Designing a minibinder against catechol O-methyltransferase

Target, catechol O-methyltransferase from Percomorphaceae: HREAWSLSSLSGGVLEEVVQRVRPPLVLELGMHCGYSSVRLLRLLPPAGRLITVELDPLTAELGEEIILVSGFKHSQFQVLTSSSAEAIRTLPSLLTDLDKGSSEGFSLVLMDHDPQHYLPDLLSLEREELLRPSGCSVLLIHRKQRDLREILDHIGARSDCYCIKSERQGVTEIFCQKRSTGLDR

Starting binder, 66 residues: SDIKQAKKLLKVIERAIEKLEERAKKGENKEKTQDRIKDLIKFYKEVKKDLENLINEYDDDDDDDD

Here is the predicted structure of the unmutated complex.
């Protein structure tokens, strides 16, 4: 009876704890759903922080956007992309160039709350497009069952040079992604 | 200001539940989409209950700050 809340709500304040620690200036949310997590993110973003949130279903995207607006936020603070996560990621480099006037540090926080089958492909696409902030990006993986994360966690484990698992609690796994200097020493 | 926004949000959530329930009844959805709609409705109803409780608790405490 609390399964939807555990899956999408990041219960126990996990989302707020991460946002307050990371203080992310630029956030990507894959799977906007009802817009509740979007509002929770926006309430805690630093000044001039921005949220880009992606929702596949047009009705859900419309309703979620309305909830964000009525909660007191403006389109200067967030943008809703109604598309698949794969399509959104392909468009993000152009979108970010327009927003930042050519300065593109990438996302410092990514929330994955869509179909877990897309988590690994989307992570790989974010890497390929250089959309993850090189100095560090936290990726939150929302899951109902641990086995849903097997592929992406296997990848993370094989790439310990640039990924680590920071926490696993209440259906949320936090991965930290960072480019490390590996020059001549390995 | 927080209570005013909570009341506005409650109205939007009630309308969202109505629209989602209408879509669920039309029978035009694939099974996976239907399951997601049901989950969204359930979640919106939980948020609605929480908002109603918050609003009711605030109205009982109107300007008492002793």
């Amino acid at each position: 009876h609390r399964e939807a809340w555990s899956l999408s709500s990041l219960s126990g304040g996990v989302l707020e704890e991460v946002v307050q620690r990371v203080r992310p200036p630029l956030v990507l949310e894959l799977g906007m759903h009802c817009g509740y997590s979007s509002v929770r993110l926006l309430r805690l973003l630093p000044p001039a922080g921005r949220l880009i949130t992606v929702e596949l279903d047009p009705l859900t995207a419309e309703l979620g956007e309305e909830i964000i607006l009525v909660s007191g936020f403006k389109h200067s603070q967030f943008q809703v992309l109604t598309s698949s996560s794969a399509e959104a990621i392909r468009t993000l480099p152009s979108l970010l160039t327009d927003l930042d006037k050519g300065s593109s540090e990438g996302f410092s926080l990514v929330l994955m709350d869509h179909d877990p089958q897309h988590y690994l492909p989307d992570l790989l696409s974010l890497e390929r497009e250089e959309l993850l902030r090189p100095s560090g990006c936290s990726v939150l993986l929302i899951h109902r069952k641990q086995r849903d994360l097997r592929e992406i966690l296997d990848h993370i484990g094989a790439r310990s040079d640039c990924y680590c698992i920071k926490s696993e609690r209440q259906g949320v796994t936090e991965i930290f992604c960072q480019k490390r200097s590996t020059g001549l020493d390995r | 200001s927080d209570i005013k926004q909570a009341k506005k949000l409650l109205k939007v959530i009630e309308r969202a539940i109505e629209k989602l329930e209408e879509r669920a009844k039309k029978g035009e959805n694939k099974e996976k989409t239907q399951d997601r709609i049901k989950d969204l409705i359930k979640f919106y109803k939980e948020v609605k209950k929480d908002l109603e409780n918050l609003i009711n608790e605030y109205d009982d405490d109107d300007d008492d700050d002793d």

Helix 1 of the binder lay along a target helix bearing Leu63, Glu66, Ile67 and Val70, and reached the target's Asp57. Helix 2 met the target loop containing His33 and Cys34 and formed a salt bridge with target Arg144. All structures were computed, and the effect of each substitution was inferred from the predicted interface rather than measured.

1. The mutant V12N/K42Y was predicted to impair binding. Binder Val12, in helix 1, had rested against target Glu66, Ile67 and Val70, whereas Lys42 in helix 2 only grazed target Arg2. No reliable pose emerged. A polar amide on a largely nonpolar patch was the likelier cause, although the substitutions were not separated.

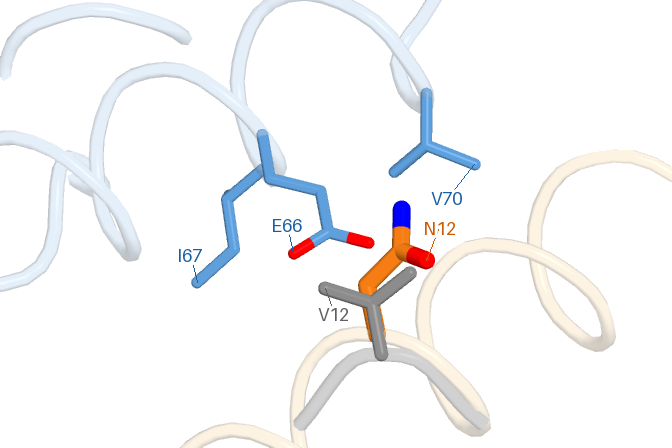
V12N beside target Glu66, Ile67 and Val70, with the old side chain gray, the new one orange and target residues blue. These views use one predicted model apiece and draw its polar contacts as dashes; the text counts only contacts that most of the models share.

2. R15E/K19H/R23M, all in helix 1, was computed to be strongly unfavorable. Binder Arg15 and Arg23 had formed salt bridges with target Glu66 and Asp57, respectively, and the mutant could not be placed with confidence. Stripping positive charge from a helix facing acidic residues probably contributed.

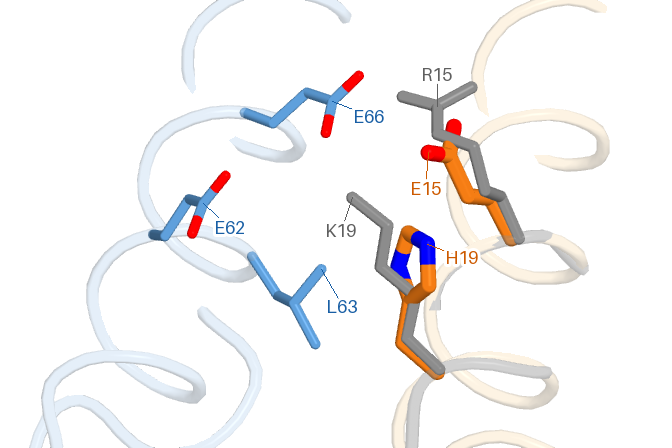
R15E and K19H near target Glu62, Leu63 and Glu66.

3. K19I alone was predicted to be deleterious. Binder Lys19 had only brushed target Leu59, Glu62 and Leu63, yet its replacement left the pose uncertain. Such slight contacts did not explain the result, though longer-range attraction to the acidic surface may have mattered.

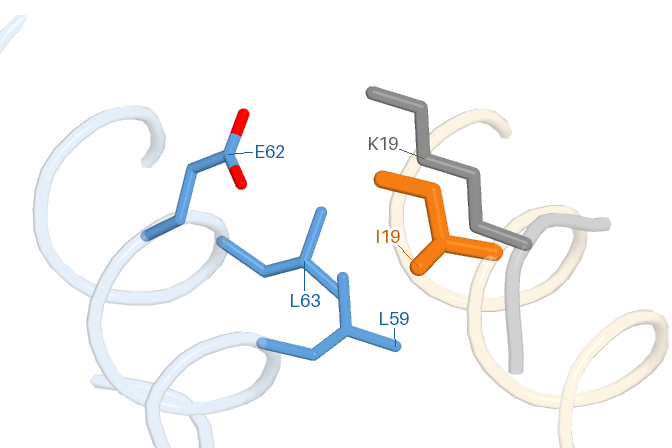
K19I facing target Leu59, Glu62 and Leu63.

4. The helix 1 pair Q5H/A16I was computed to be unfavorable. Binder Gln5 had lightly touched target Val70, Ser71 and Gly72, while Ala16 sat against target Leu63. No dependable pose was found. A branched isoleucine may have crowded the space where alanine fitted, but the histidine could also have been responsible.

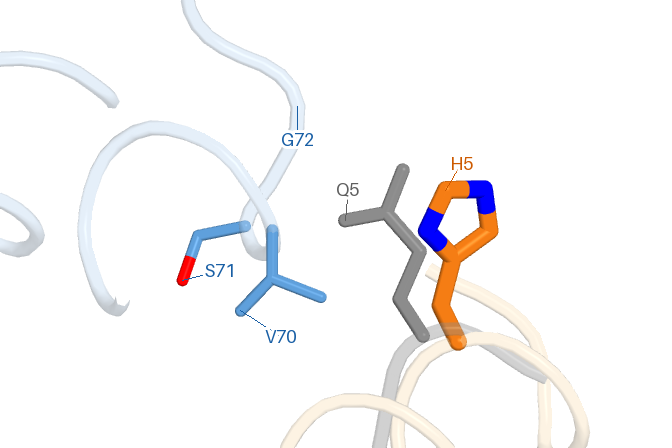
Q5H next to target Val70, Ser71 and Gly72.

5. K32W/L40V/F43A was predicted to improve binding and replaced the starting design as the current lead. In the binder's loop, Lys32 had paired with target Asp115; tryptophan instead laid its broad ring against target Asp113 through Pro116. In helix 2, Val40 lost leucine's contacts with target His33, Cys34 and Thr60, and Ala43 kept only target Tyr36. The binder shifted, and its Glu31 gained a salt bridge to target Lys145. Smaller side chains may have let helix 2 resettle, but no single substitution could be credited.

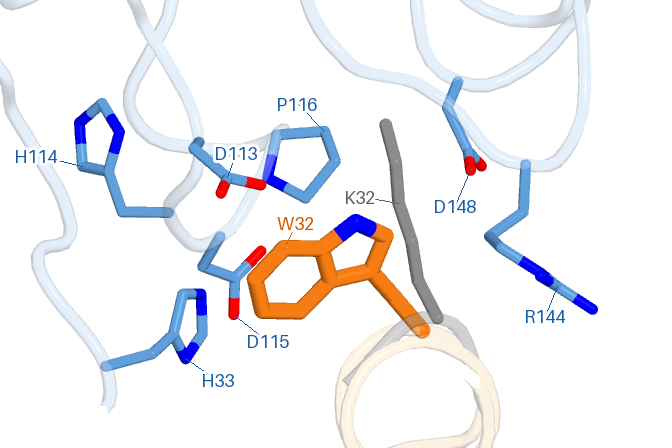
K32W among target Asp113, His114, Asp115 and Pro116.

6. For E31Y, the computed effect was unfavorable. This binder loop position exchanged its salt bridge with target Lys145 for contact with target Leu56, and neighboring Trp32 moved from target His114 to His33. The aromatic packing apparently did not repay what was lost.

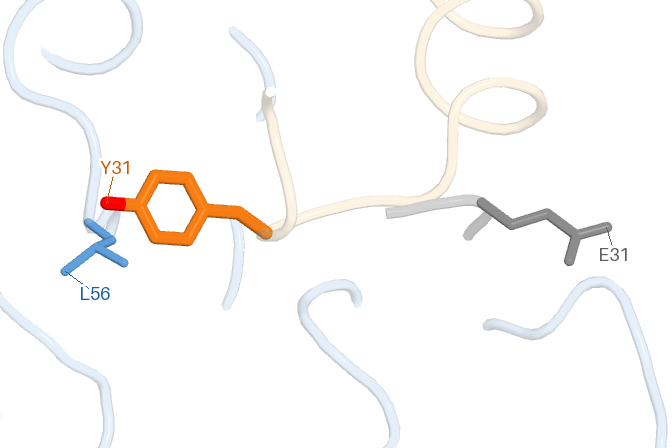
E31Y beside target Leu56.

7. I37N/D39E, in helix 2, was predicted to be beneficial and was carried forward. Binder position 37 made no persistent target contact before or after. Glu39, one methylene longer than aspartate, kept the salt bridge to target Arg144 and also packed against it. The pose shifted, bringing binder Leu9 and Ile13 onto target Ile67, while the bridge to target Lys145 disappeared. The extra reach plausibly helped, although an indirect effect of I37N remained possible.

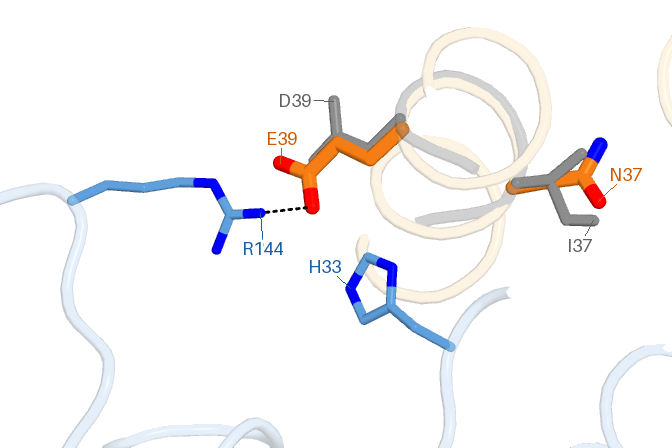
D39E and I37N with target His33 and Arg144.

8. R23E/E39D was predicted to impair binding. Binder Arg23 had paired with target Asp57 and leaned on target Leu59; glutamate put a like charge beside that aspartate. Binder Asp39 retained the salt bridge to target Arg144 without the packing, and binder Leu9 and Ile13 left target Ile67. Repulsion and shorter reach may both have contributed.

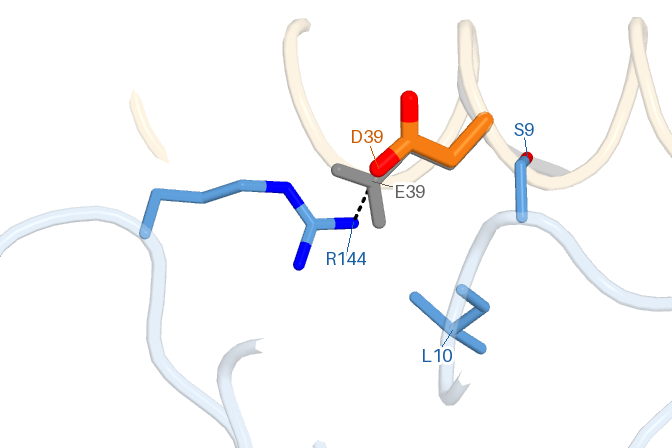
E39D near target Ser9, Leu10 and Arg144.

9. The helix 2 mutant A43I/V47Q was computed to be highly unfavorable. Binder Ala43 had by now settled on target Cys34, but isoleucine met target Tyr36 instead, and binder Val40 lost its regained contacts with target His33 and Cys34. Gln47 still touched target Leu7, setting a polar group where valine had offered a nonpolar one. Either bulk or polarity could have been at fault.

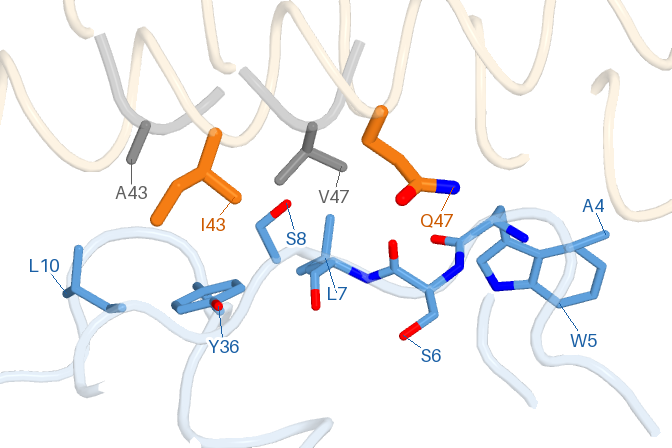
A43I and V47Q near target Trp5, Leu7 and Tyr36.

10. R36K was computed to be favorable, giving a new current lead. Lysine preserved this helix 2 position's salt bridge with target Glu55 but dropped arginine's contact with target His33. As the pose adjusted, binder Glu31 reached target Pro58, and binder Trp32 left target Asp115 and met Asp57. The slimmer cation may have fitted better while supplying the same charge.

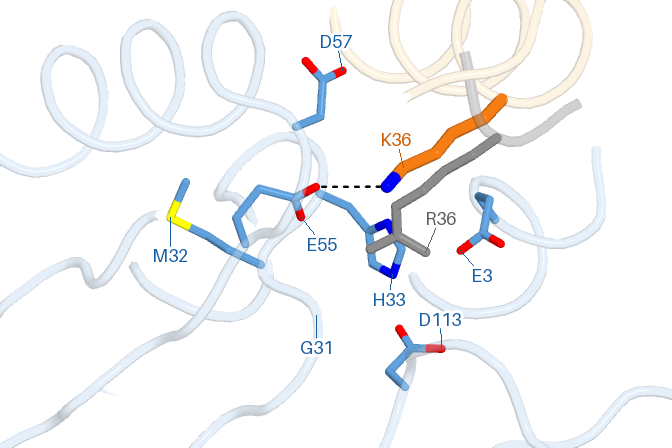
R36K among target His33, Glu55 and Asp57.

11. L20Q/E39H/A43L was predicted to be deleterious. Binder Gln20 kept leucine's contacts with target Leu59 and Leu63 and added a hydrogen bond to target Thr60. However, binder His39 offered target Arg144 only a hydrogen bond in place of a salt bridge, and binder position 43 moved from target Cys34 to His33. The lost charge pair, added bulk or cost of burying an amide may have outweighed the new bond.

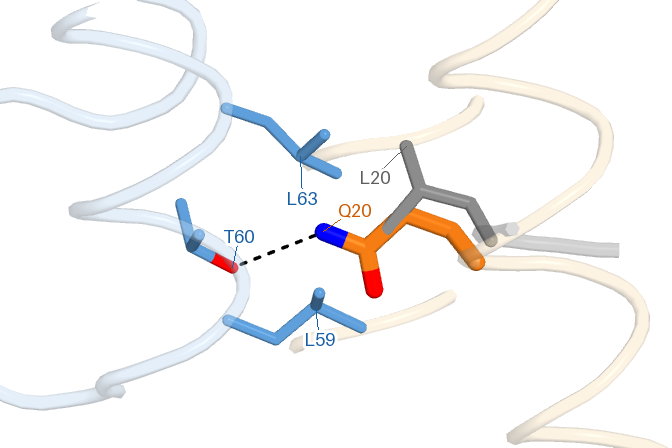
L20Q against target Leu59, Thr60 and Leu63.

12. V12L was predicted to impair binding severely. Leucine touched the same target residues as valine, Glu66, Ile67 and Val70, but the binder shifted and its Glu31 left target Pro58. The contacts alone hardly explained so large an effect; the longer side chain may have disturbed a close fit between helices.

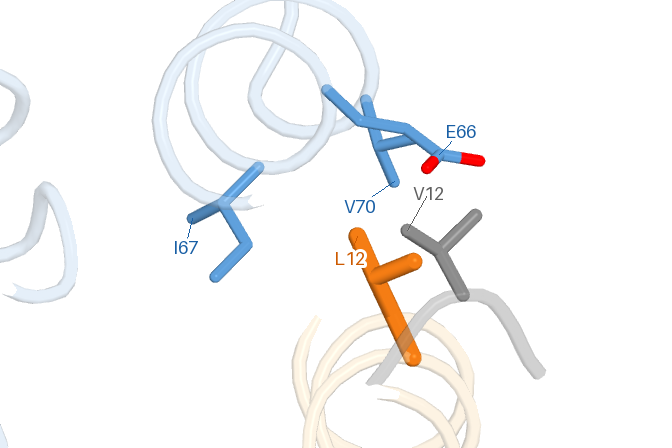
V12L against target Glu66, Ile67 and Val70.

13. I3V/D50N was predicted to be neutral and was not retained. Neither binder position, one in each helix, held a steady target contact before or after. Binder Arg15 regained its salt bridge with target Glu66, without evident net benefit.

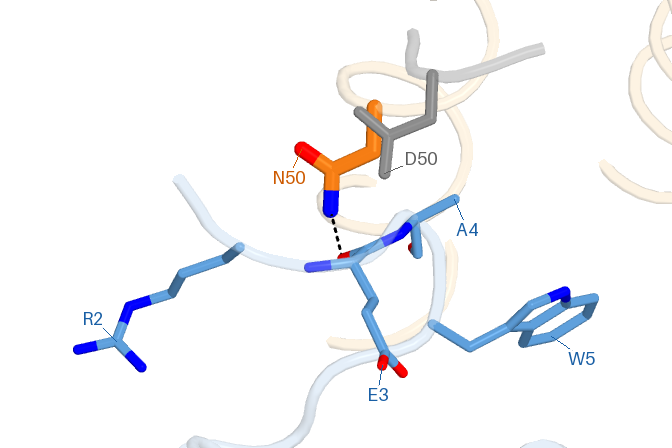
D50N near target Arg2, Glu3, Ala4 and Trp5.

14. Q5R/V12L/D50N was computed to be strongly unfavorable. Binder Gln5 had hydrogen-bonded to the backbone of target Val70 and touched target Ser71, and the mutant gave no trustworthy pose. V12L, already very damaging alone, could have sufficed, so the role of Q5R remained unclear.

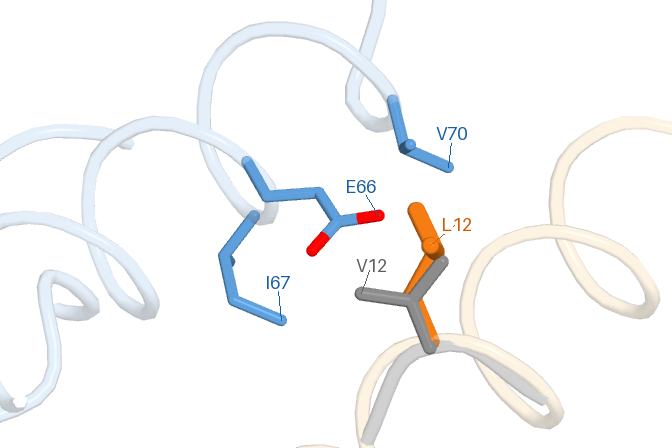
V12L overlaid on the earlier pose, with target Glu66, Ile67 and Val70.

15. For R23H/E31K, the predicted effect was markedly deleterious. Binder His23 scarcely reached target Asp57, arginine's salt bridge partner, and binder Lys31 lost glutamate's contact with target Pro58. Helix 1 also shed contacts with target Ile67 and Val70. Histidine, shorter and mostly uncharged, was probably a poor substitute, though the charge reversal in the loop may have shared the blame.

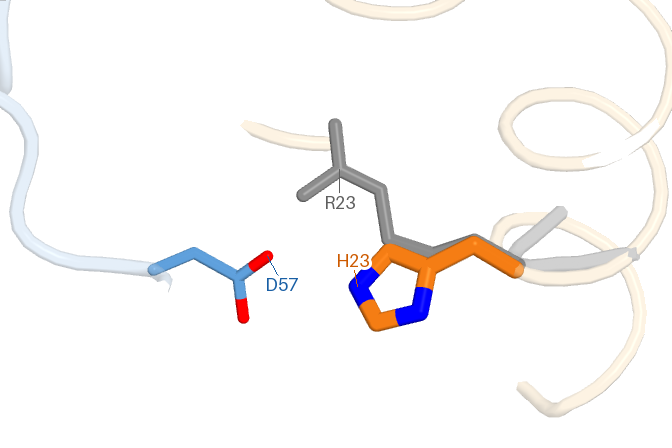
R23H beside target Asp57.

16. D50N by itself was computed to be unfavorable. Unlike aspartate, binder Asn50 packed against target Ala4 and Leu7. The pose shifted, restoring binder Arg15's bridge to target Glu66 but separating binder Glu31 from target Pro58. These contacts did not clearly explain the loss, or why the substitution had been neutral alongside I3V.

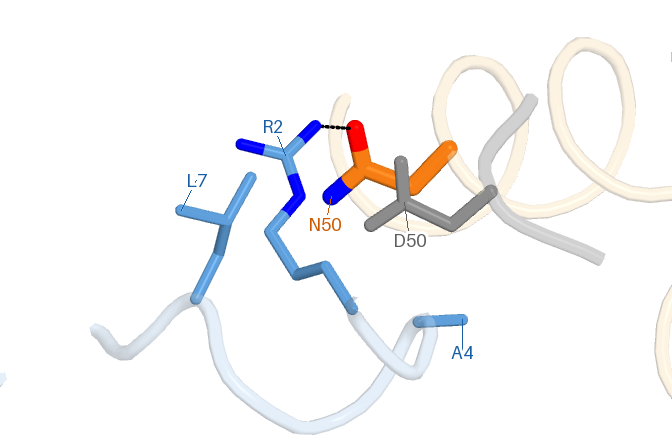
D50N with target Arg2, Ala4 and Leu7.

The best design was mutant 10, which carried K32W/R36K/I37N/D39E/L40V/F43A. Its interface was modelled with confidence, and it was predicted to bind far better than the starting design.

Final sequence: SDIKQAKKLLKVIERAIEKLEERAKKGENKEWTQDKNKEVIKAYKEVKKDLENLINEYDDDDDDDD

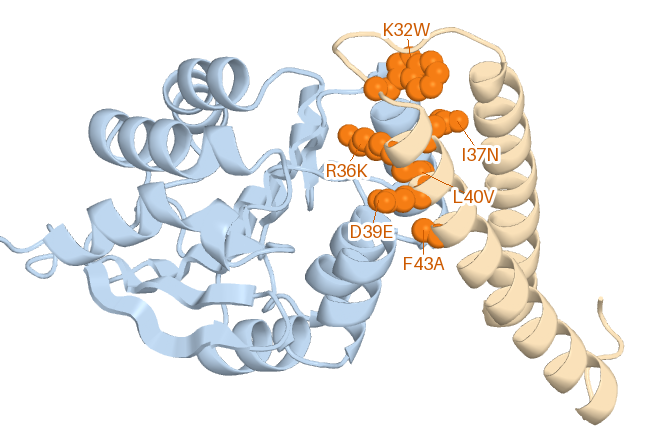
The final complex, with the target pale blue, the binder pale orange and side chains that differ from the start as orange spheres.

The predictions favored a closely fitted nonpolar face on helix 1, with binder Leu9, Val12, Ile13, Ala16 and Leu20 covering target Leu59, Leu63, Ile67 and Val70. They also favored complementary charges: binder Arg23 for target Asp57, Lys36 for target Glu55 and Glu39 for target Arg144. Target Cys34 was best met by the binder's compact Val40 and Ala43, together with Tyr44, which hydrogen-bonded to its backbone. In the binder's loop, Glu31 and Trp32 supplied packing against target Pro58 and Asp57. Of the retained substitutions, only R36K was tested alone. The predictions argued against a larger residue at binder position 12, isoleucine at 19 and tyrosine at 31. Less directly, from combined substitutions, they disfavored added bulk at 16 or 43, polar residues at 12 or 47, and removing or reversing the charge at 23 or 39.